The target is a SnoaL-like protein from Streptomyces, or possibly one domain of it. Its binding site spans a loop, a strand and a helix, mixing hydrophobic and charged side chains. The binder is a 94-residue minibinder.

Target sequence: MVAKFVRAWESADLDALVALLPDDVFMSMPPTPFEYQGRDVVARCCAGIFRADRRFDLIPTRANGQPAFGAYLHSPNGISLGTGRYVLTLTGDRICAMQC

Starting binder: HNLPKTGVLIINLNVIKRKDGTFRARALIRPAEDPDMPEEQIMSFTAKSEKEVDRYIEMLRPQLMFMFGAKELVVLEAVRNGKIIHIRFRVTLN

Predicted complex (target, then binder):
Amino acid sequence: MVAKFVRAWESADLDALVALLPDDVFMSMPPTPFEYQGRDVVARCCAGIFRADRRFDLIPTRANGQPAFGAYLHSPNGISLGTGRYVLTLTGDRICAMQC
Amino acid sequence: HNLPKTGVLIINLNVIKRKDGTFRARALIRPAEDPDMPEEQIMSFTAKSEKEVDRYIEMLRPQLMFMFGAKELVVLEAVRNGKIIHIRFRVTLN
């Protein structure tokens, strides 16, 4: 399941990503105060992240006992830029929460 | 519920002051052309003061435009009293 998430995110495959989300998925993007709930809303946030052909590499990290990744944005000159850390909360084979 | 990928959306932001002095905000959405469609909550926030509410409302414009890929966001209505703040936005999608 974590491998499916990484593959979907790195390829910006929104359909594959949405398949991993329950109806009541939660998302936050610290340090902003906004909290998002719902598969359609979270999918739209993700679509925003991938606009302008943005693509990311996710590098696994071990923190807090949850799946976590450093997110690195591709650039036209081939140098990846760190953009933050993603933390996932899992329920079975679904992702019920994302901190990006 | 599937939100439209094109067209115009209406977002109602409702902020209430709680007994403990904090503010709770919820943003509800519907298609502009279907006023009878039930609104869905899409986002919320909590703030410690009215000053913080005002700051977070200023951050909403770029966030909503980012989330929806919106071409335009316009404030249609803003009403405030001592316990509530209500703002209605029109969001035009690309």
């Amino acid at each position: 399941m974590v491998a499916k998430f990484v593959r979907a995110w790195e390829s910006a495959d929104l359909d594959a990503l949405v398949a991993l989300l329950p109806d009541d998925v939660f998302m936050s993007m610290p340090p902003t105060p906004f909290e998002y709930q719902g598969r359609d809303v979270v999918a739209r946030c993700c679509a925003g992240i991938f606009r302008a052909d943005r693509r990311f590499d996710l590098i696994p990290t071990r923190a807090n006992g949850q799946p976590a990744f450093g997110a690195y944005l591709h650039s036209p000159n081939g140098i990846s830029l760190g953009t933050g850390r993603y933390v996932l909360t899992l329920t079975g084979d679904r992702i019920c929460a994302m901190q990006c | 519920h599937n939100l439209p990928k094109t067209g115009v959306l209406i977002i109602n932001l409702n902020v209430i002051k709680r007994k403990d002095g904090t503010f709770r905000a919820r943003a509800l959405i519907r298609p502009a052309e279907d006023p009878d469609m039930p609104e869905e909550q899409i986002m919320s926030f909590t703030a410690k003061s009215e000053k913080e509410v005002d700051r977070y409302i200023e951050m909403l414009r770029p966030q909503l435009m980012f989330m929806f890929g919106a071409k335009e966001l316009v404030v249609l209505e803003a009403v405030r009293n001592g316990k509530i703040i209500h703002i209605r936005f029109r969001v035009t999608l690309n």

All structures and outcomes here are computed predictions, and none has been tested experimentally. Each round is compared with the baseline, the best design so far, and its mutations carry forward only where stated.

## Round 1: S44A and G69N

What do S44A and G69N do to affinity?

Prediction: They raise it, and both join the baseline. Binder strand position 44 keeps its backbone hydrogen bond to target Glu35, while loop residue Asn69 rests against target Arg51, which glycine only grazes. That fuller contact may help, but neither mutation is tested alone.

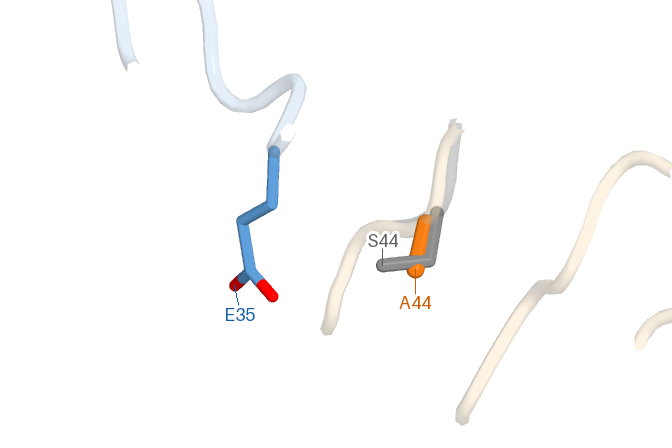
S44A beside target Glu35, with the old side chain gray, the new one orange and target residues blue. The close-ups each come from a single predicted structure, whose polar contacts are dashed; the text follows the consensus of the predictions, so the two can differ.

## Round 2: N2Y and L3F

What's the likely effect of N2Y with L3F?

Prediction: Likely no real change. The binder's N-terminal loop gives up backbone hydrogen bonds to target Asp40 and Arg44, while the larger Phe3 also reaches target Val41. These changes may cancel.

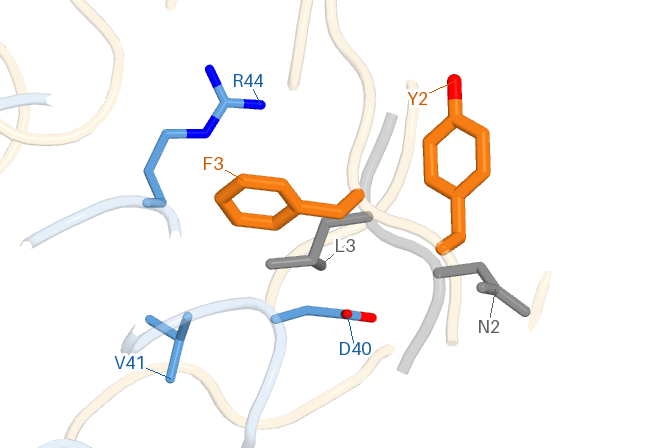
L3F and N2Y with target Asp40, Val41 and Arg44.

## Round 3: P4L and F66S

Do P4L and F66S make a stronger or weaker binder than the baseline?

Prediction: Neither; it binds about equally. Binder loop positions 3 and 4 lose backbone hydrogen bonds to target Arg44. Helix position 66 leaves target Gly48 and Ile49 but keeps its backbone bond to target Arg51. The lost contacts appear dispensable.

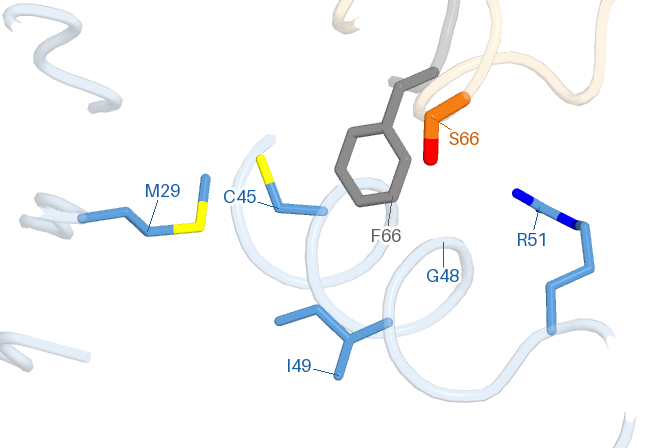
F66S with target Gly48, Ile49 and Arg51.

## Round 4: N2Q and Y56M

Is complex formation favoured or disfavoured by N2Q with Y56M?

Prediction: Strongly disfavoured. Binder position 2 loses its backbone bond to target Asp40. Helix residue Met56 still touches target Pro33, but binder Phe45 no longer does. Aromatic rings stack well on proline, so removing tyrosine may loosen this cluster, though N2Q could contribute.

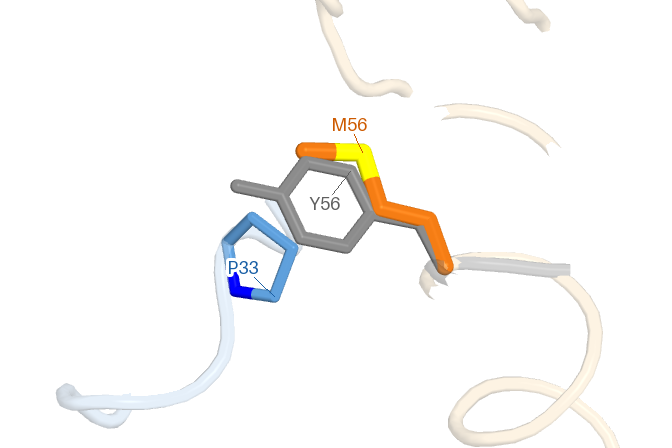
Y56M beside target Pro33.

## Round 5: L60K and F66S

What would you expect L60K and F66S to do to binding?

Prediction: Probably weaken it greatly. In the binder's helix, Lys60 keeps leucine's contact with target Phe34 and hydrogen bonds to target Tyr36, while binder Gln63 loses both residues. Ser66 trades packing for a hydrogen bond to target Gly48. Since round 3 tolerates F66S, the likelier cause is a charge entering a hydrophobic patch.

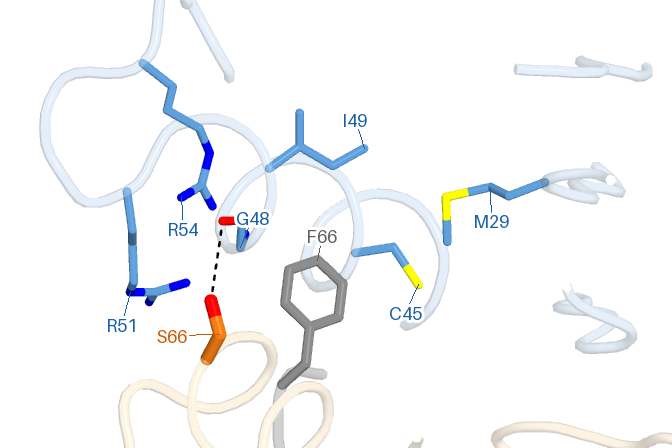
F66S with target Gly48, Ile49, Arg51 and Arg54.

## Round 6: F68Y

Can you predict how F68Y affects complex formation?

Prediction: It is essentially unaffected. Either ring at this binder helix position lies against target Arg44, so the hydroxyl seems to add little. Binder Pro4 loses its backbone bond to that arginine without evident cost.

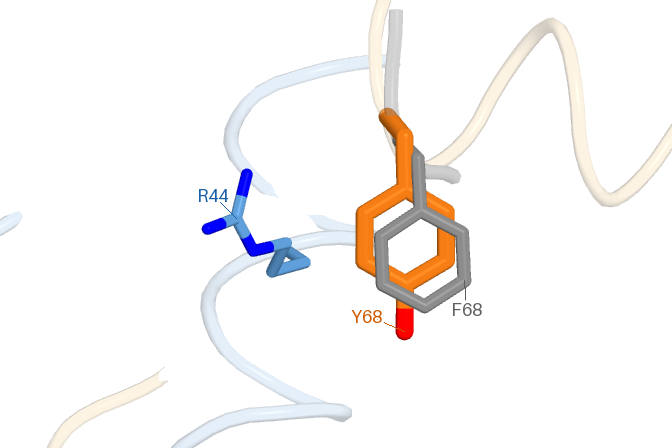
F68Y beside target Arg44.

## Round 7: Q63H

What does Q63H do to affinity?

Prediction: It lowers it. Like glutamine, histidine in the binder's helix touches target Phe34 and Tyr36 and hydrogen bonds to the latter. Binder Leu3 loses its backbone bond to target Arg44, but round 3 tolerates that, so the contacts leave this drop unexplained.

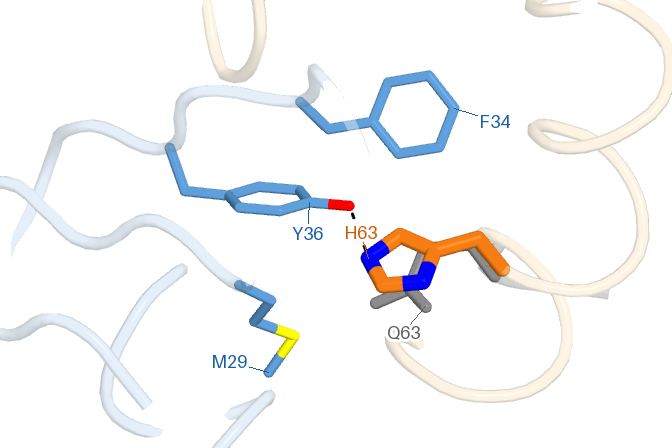
Q63H with target Met29, Phe34 and Tyr36.

## Round 8: N2Y and L3E

What's the likely effect of N2Y with L3E?

Prediction: Likely little change in binding. Their original backbone bonds gone, binder Tyr2 hydrogen bonds to target Arg44 and Glu3 forms a salt bridge with it. Glu3 also sits near target Asp40, whose like charge may offset the attraction.

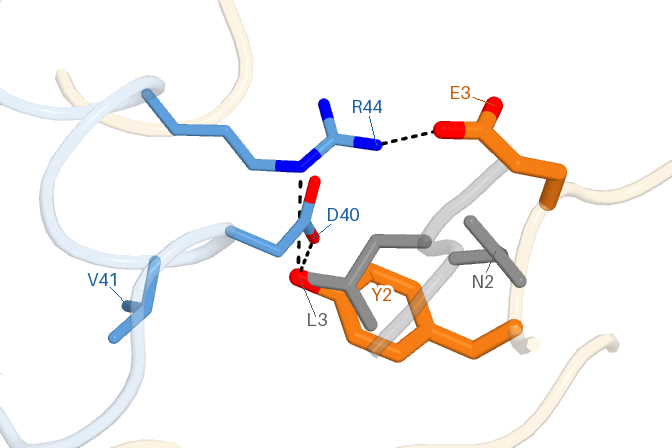
L3E and N2Y near target Asp40, Val41 and Arg44, with the old binder laid onto the new pose.

## Round 9: Y56F and L60R

Do Y56F and L60R give a stronger binder or a weaker one?

Prediction: A much weaker one. In the baseline, these helix positions cover target Pro33 and Phe34; the variant cannot be placed reliably on the target. As in round 5, positive charge at 60 is a plausible cause, though it is not isolated.

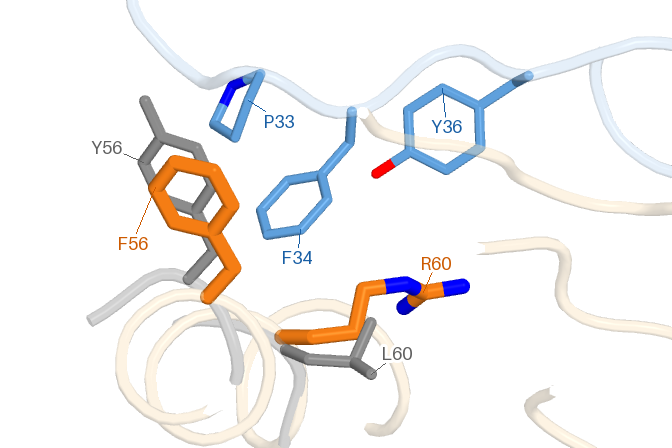
Y56F and L60R with target Pro33, Phe34 and Tyr36.

## Round 10: N2Y and M43Y

Do N2Y and M43Y favour or disfavour complex formation?

Prediction: They heavily disfavour it, and no dependable bound arrangement emerges. Binder strand residue Met43 normally nestles against target Phe34 and Tyr36. Rounds 2 and 8 tolerate N2Y, suggesting that a rigid tyrosine fits poorly where flexible methionine sits.

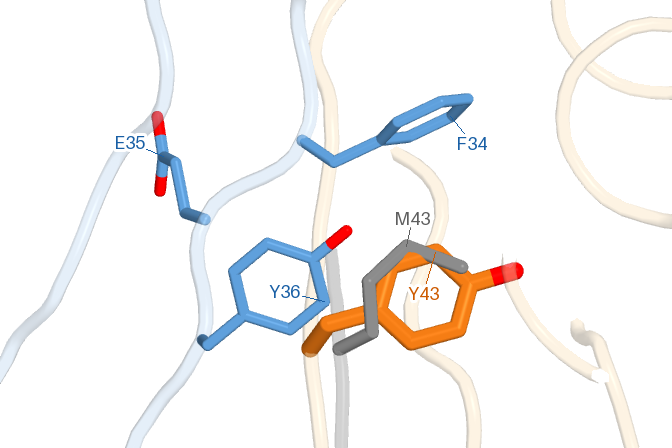
M43Y with target Phe34, Glu35 and Tyr36.

## Round 11: H1S and I29A

What, if anything, should H1S and I29A do to binding strength?

Prediction: Probably strengthen it, so both enter the baseline. Binder Ser1 settles against target Asp40, which histidine only brushes. Strand position 29 has no stable target contact either way, and binder Met67 loses touch with target Cys45. The gain could come from the terminus or from repacking within the binder.

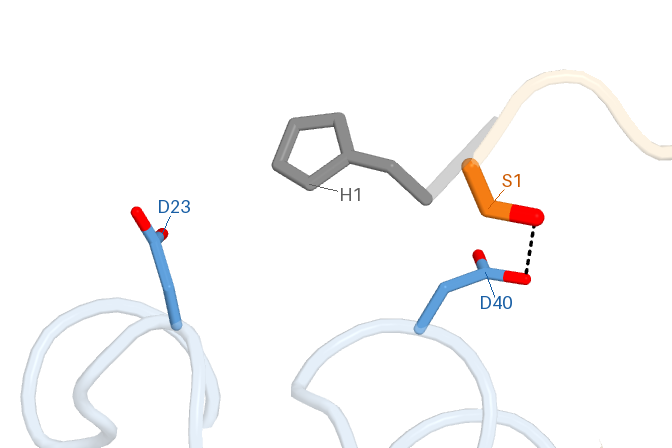
H1S with target Asp23 and Asp40.

## Round 12: F66Q and N69Q

How do you predict complex formation responds to F66Q and N69Q?

Prediction: It is disfavoured. Binder Gln66 retains target Gly48 but loses Ile49 and the backbone bond to Arg51. Binder Gln69 also leaves Arg51 and merely skims target Ala47. Releasing that arginine at both positions may explain the decline.

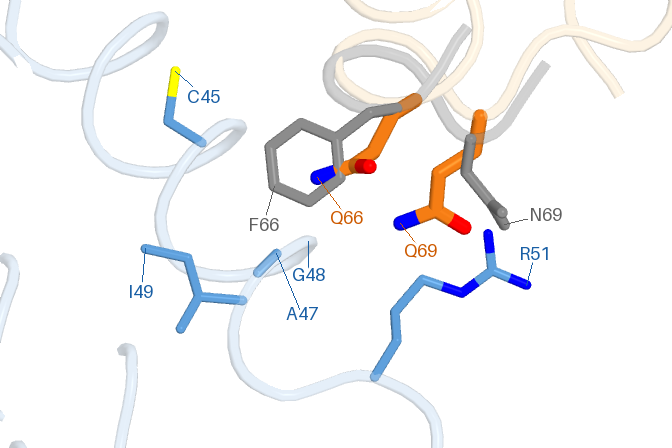
F66Q and N69Q with target Ala47, Gly48, Ile49 and Arg51.

## Round 13: F66S

What does F66S alone do to affinity?

Prediction: Nothing meaningful. Binder Ser66 gives up packing with target Gly48 and Ile49 but keeps the backbone bond to Arg51, and binder Met67 regains target Cys45. The ring seems optional, which further implicates L60K in round 5.

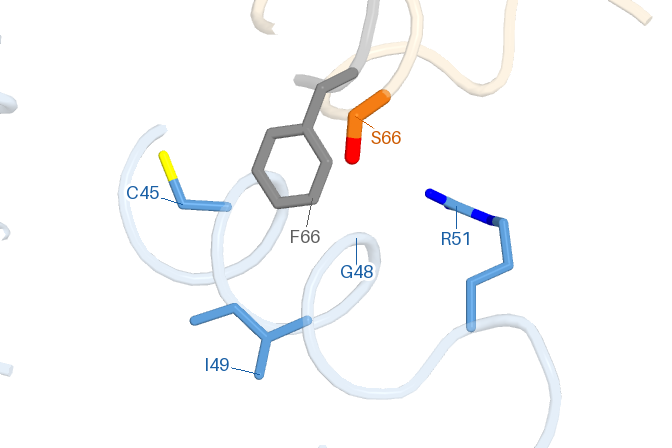
F66S with target Cys45, Gly48, Ile49 and Arg51.

## Round 14: V53L

What's the likely effect of V53L?

Prediction: Likely no real change. Neither side chain at this binder helix position steadily touches the target, and the fold apparently accommodates the extra carbon.

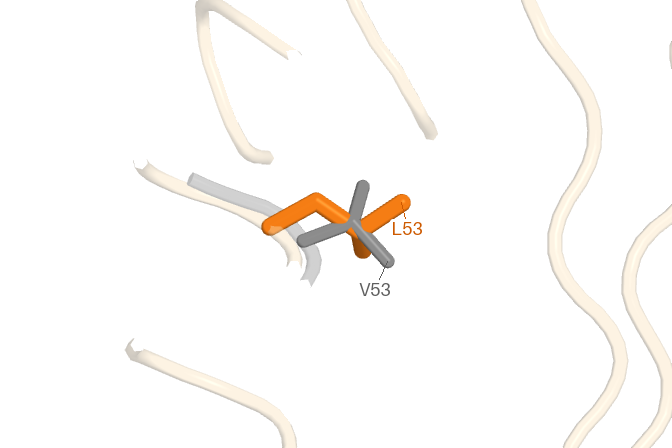
V53L, with no target residue close enough to draw.

## Round 15: A44P and F66N

Is the variant with A44P and F66N a stronger or weaker binder?

Prediction: Neither; it roughly matches the baseline. Binder Pro44 adds packing against target Glu35 and keeps the backbone bond, presumably through its carbonyl, since proline has no amide hydrogen. Binder Asn66 loses target Ile49 but stays bonded to Arg51. Binder Gln63 no longer packs against target Tyr36.

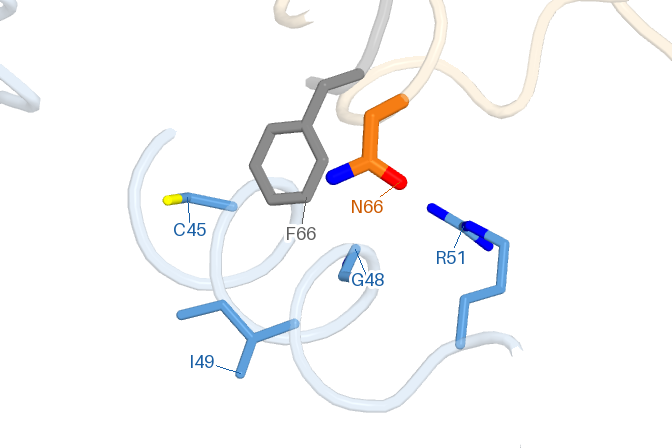
F66N with target Gly48, Ile49 and Arg51.

## Round 16: A44H and N69W

Is complex formation favoured or disfavoured by A44H with N69W?

Prediction: Sharply disfavoured. Binder His44 adds packing and a hydrogen bond to target Glu35, but binder Arg24 loses its salt bridge there. Trp69 still touches target Arg51, yet binder Phe66 loses both Arg51 and Ile49. Either bulky replacement may be displacing its neighbours.

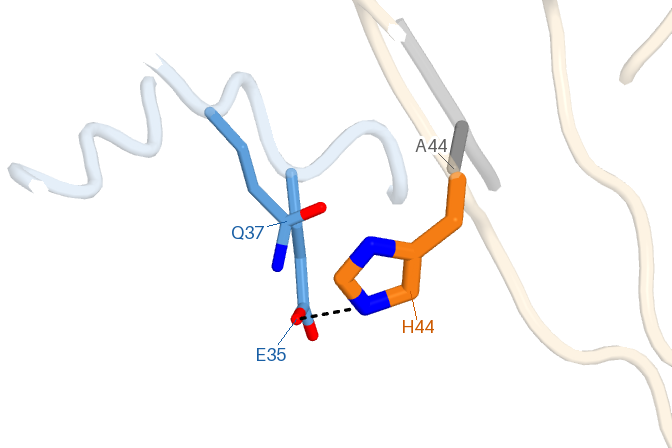
A44H with target Glu35 and Gln37.

## Round 17: Q63Y

What would you expect Q63Y to do to binding?

Prediction: Probably weaken it. Binder Tyr63 keeps target Phe34 and reaches Thr32, but loses both packing and hydrogen bonding with Tyr36. Histidine keeps those and also falls short, so glutamine's slim, flexible shape may matter.

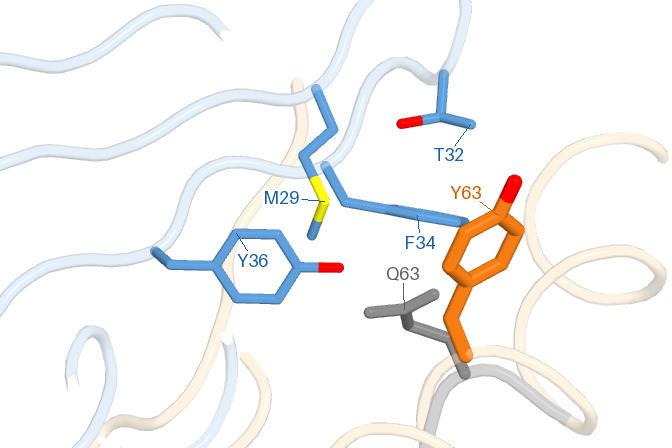
Q63Y with target Thr32, Phe34 and Tyr36.

## Round 18: K5D

What outcome do you predict for complex formation with K5D?

Prediction: It is favoured, and K5D joins the baseline. Binder loop residue Lys5 has no lasting target contact, whereas Asp5 forms a salt bridge with target Arg44. Unlike Glu3 in round 8, it shows no close approach to target Asp40, which may let the attraction pay off.

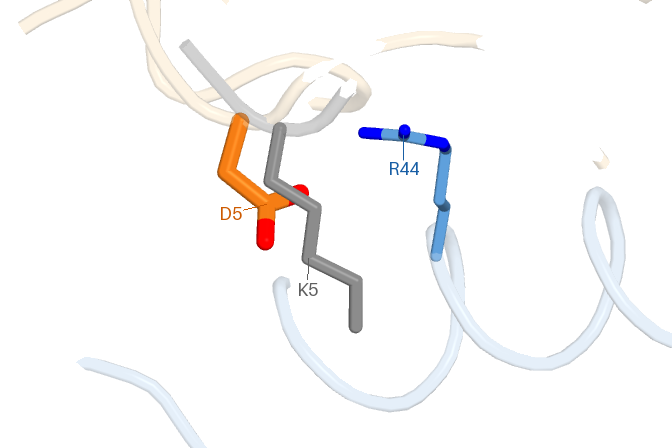
K5D beside target Arg44.

## Round 19: F23L and R90K

What do F23L and R90K do to affinity?

Prediction: Affinity holds steady. Both positions lie on binder strands and make no persistent target contact before or after. Binder Met59 slips off target Pro33, apparently harmlessly.

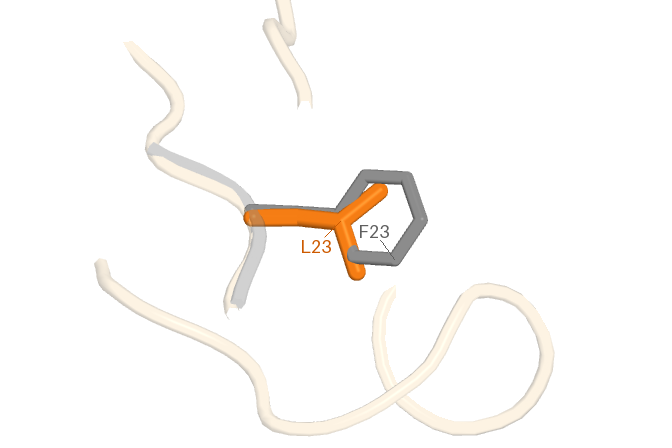
F23L, with no target residue near enough to show.

## The best design and its interface

The best design is the round 18 variant, carrying H1S, K5D, I29A, S44A and G69N. It is predicted to bind far better than the start, with a confidently modelled interface.

Final binder: SNLPDTGVLIINLNVIKRKDGTFRARALARPAEDPDMPEEQIMAFTAKSEKEVDRYIEMLRPQLMFMFNAKELVVLEAVRNGKIIHIRFRVTLN

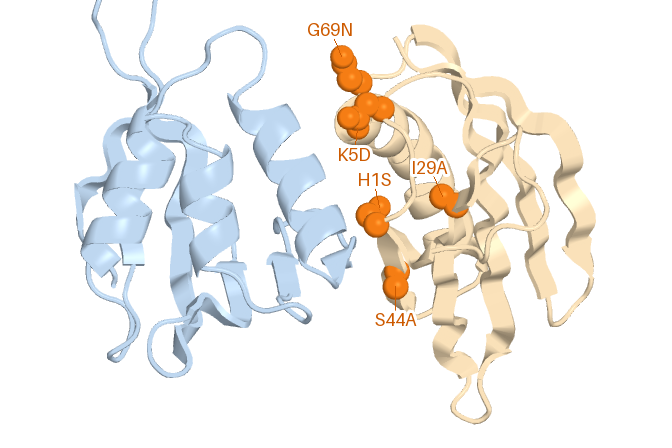
The whole final complex, with the target pale blue, the binder pale orange and side chains that differ from the start as orange spheres.

The predictions favour a hydrophobic cover over target Pro33, Phe34 and Tyr36, supplied by binder Met43, Phe45, Tyr56, Met59 and Leu60, with Gln63 hydrogen bonding to Tyr36. They argue against a ring at 63 and, on the evidence of paired mutations, against positive charge at 60, tyrosine at 43 and methionine at 56.

Around that core, they favour a compact residue at binder position 44, whose backbone pairs with target Glu35, and a hold on target Arg51 through binder Asn69 and the backbone of 66, where a small polar side chain suffices. Adding bulk at both 44 and 69, or glutamine at both 66 and 69, is predicted to cost binding. The binder's N-terminal loop is more tolerant, and there the predictions favour an acidic side chain that reaches target Arg44 while staying clear of target Asp40.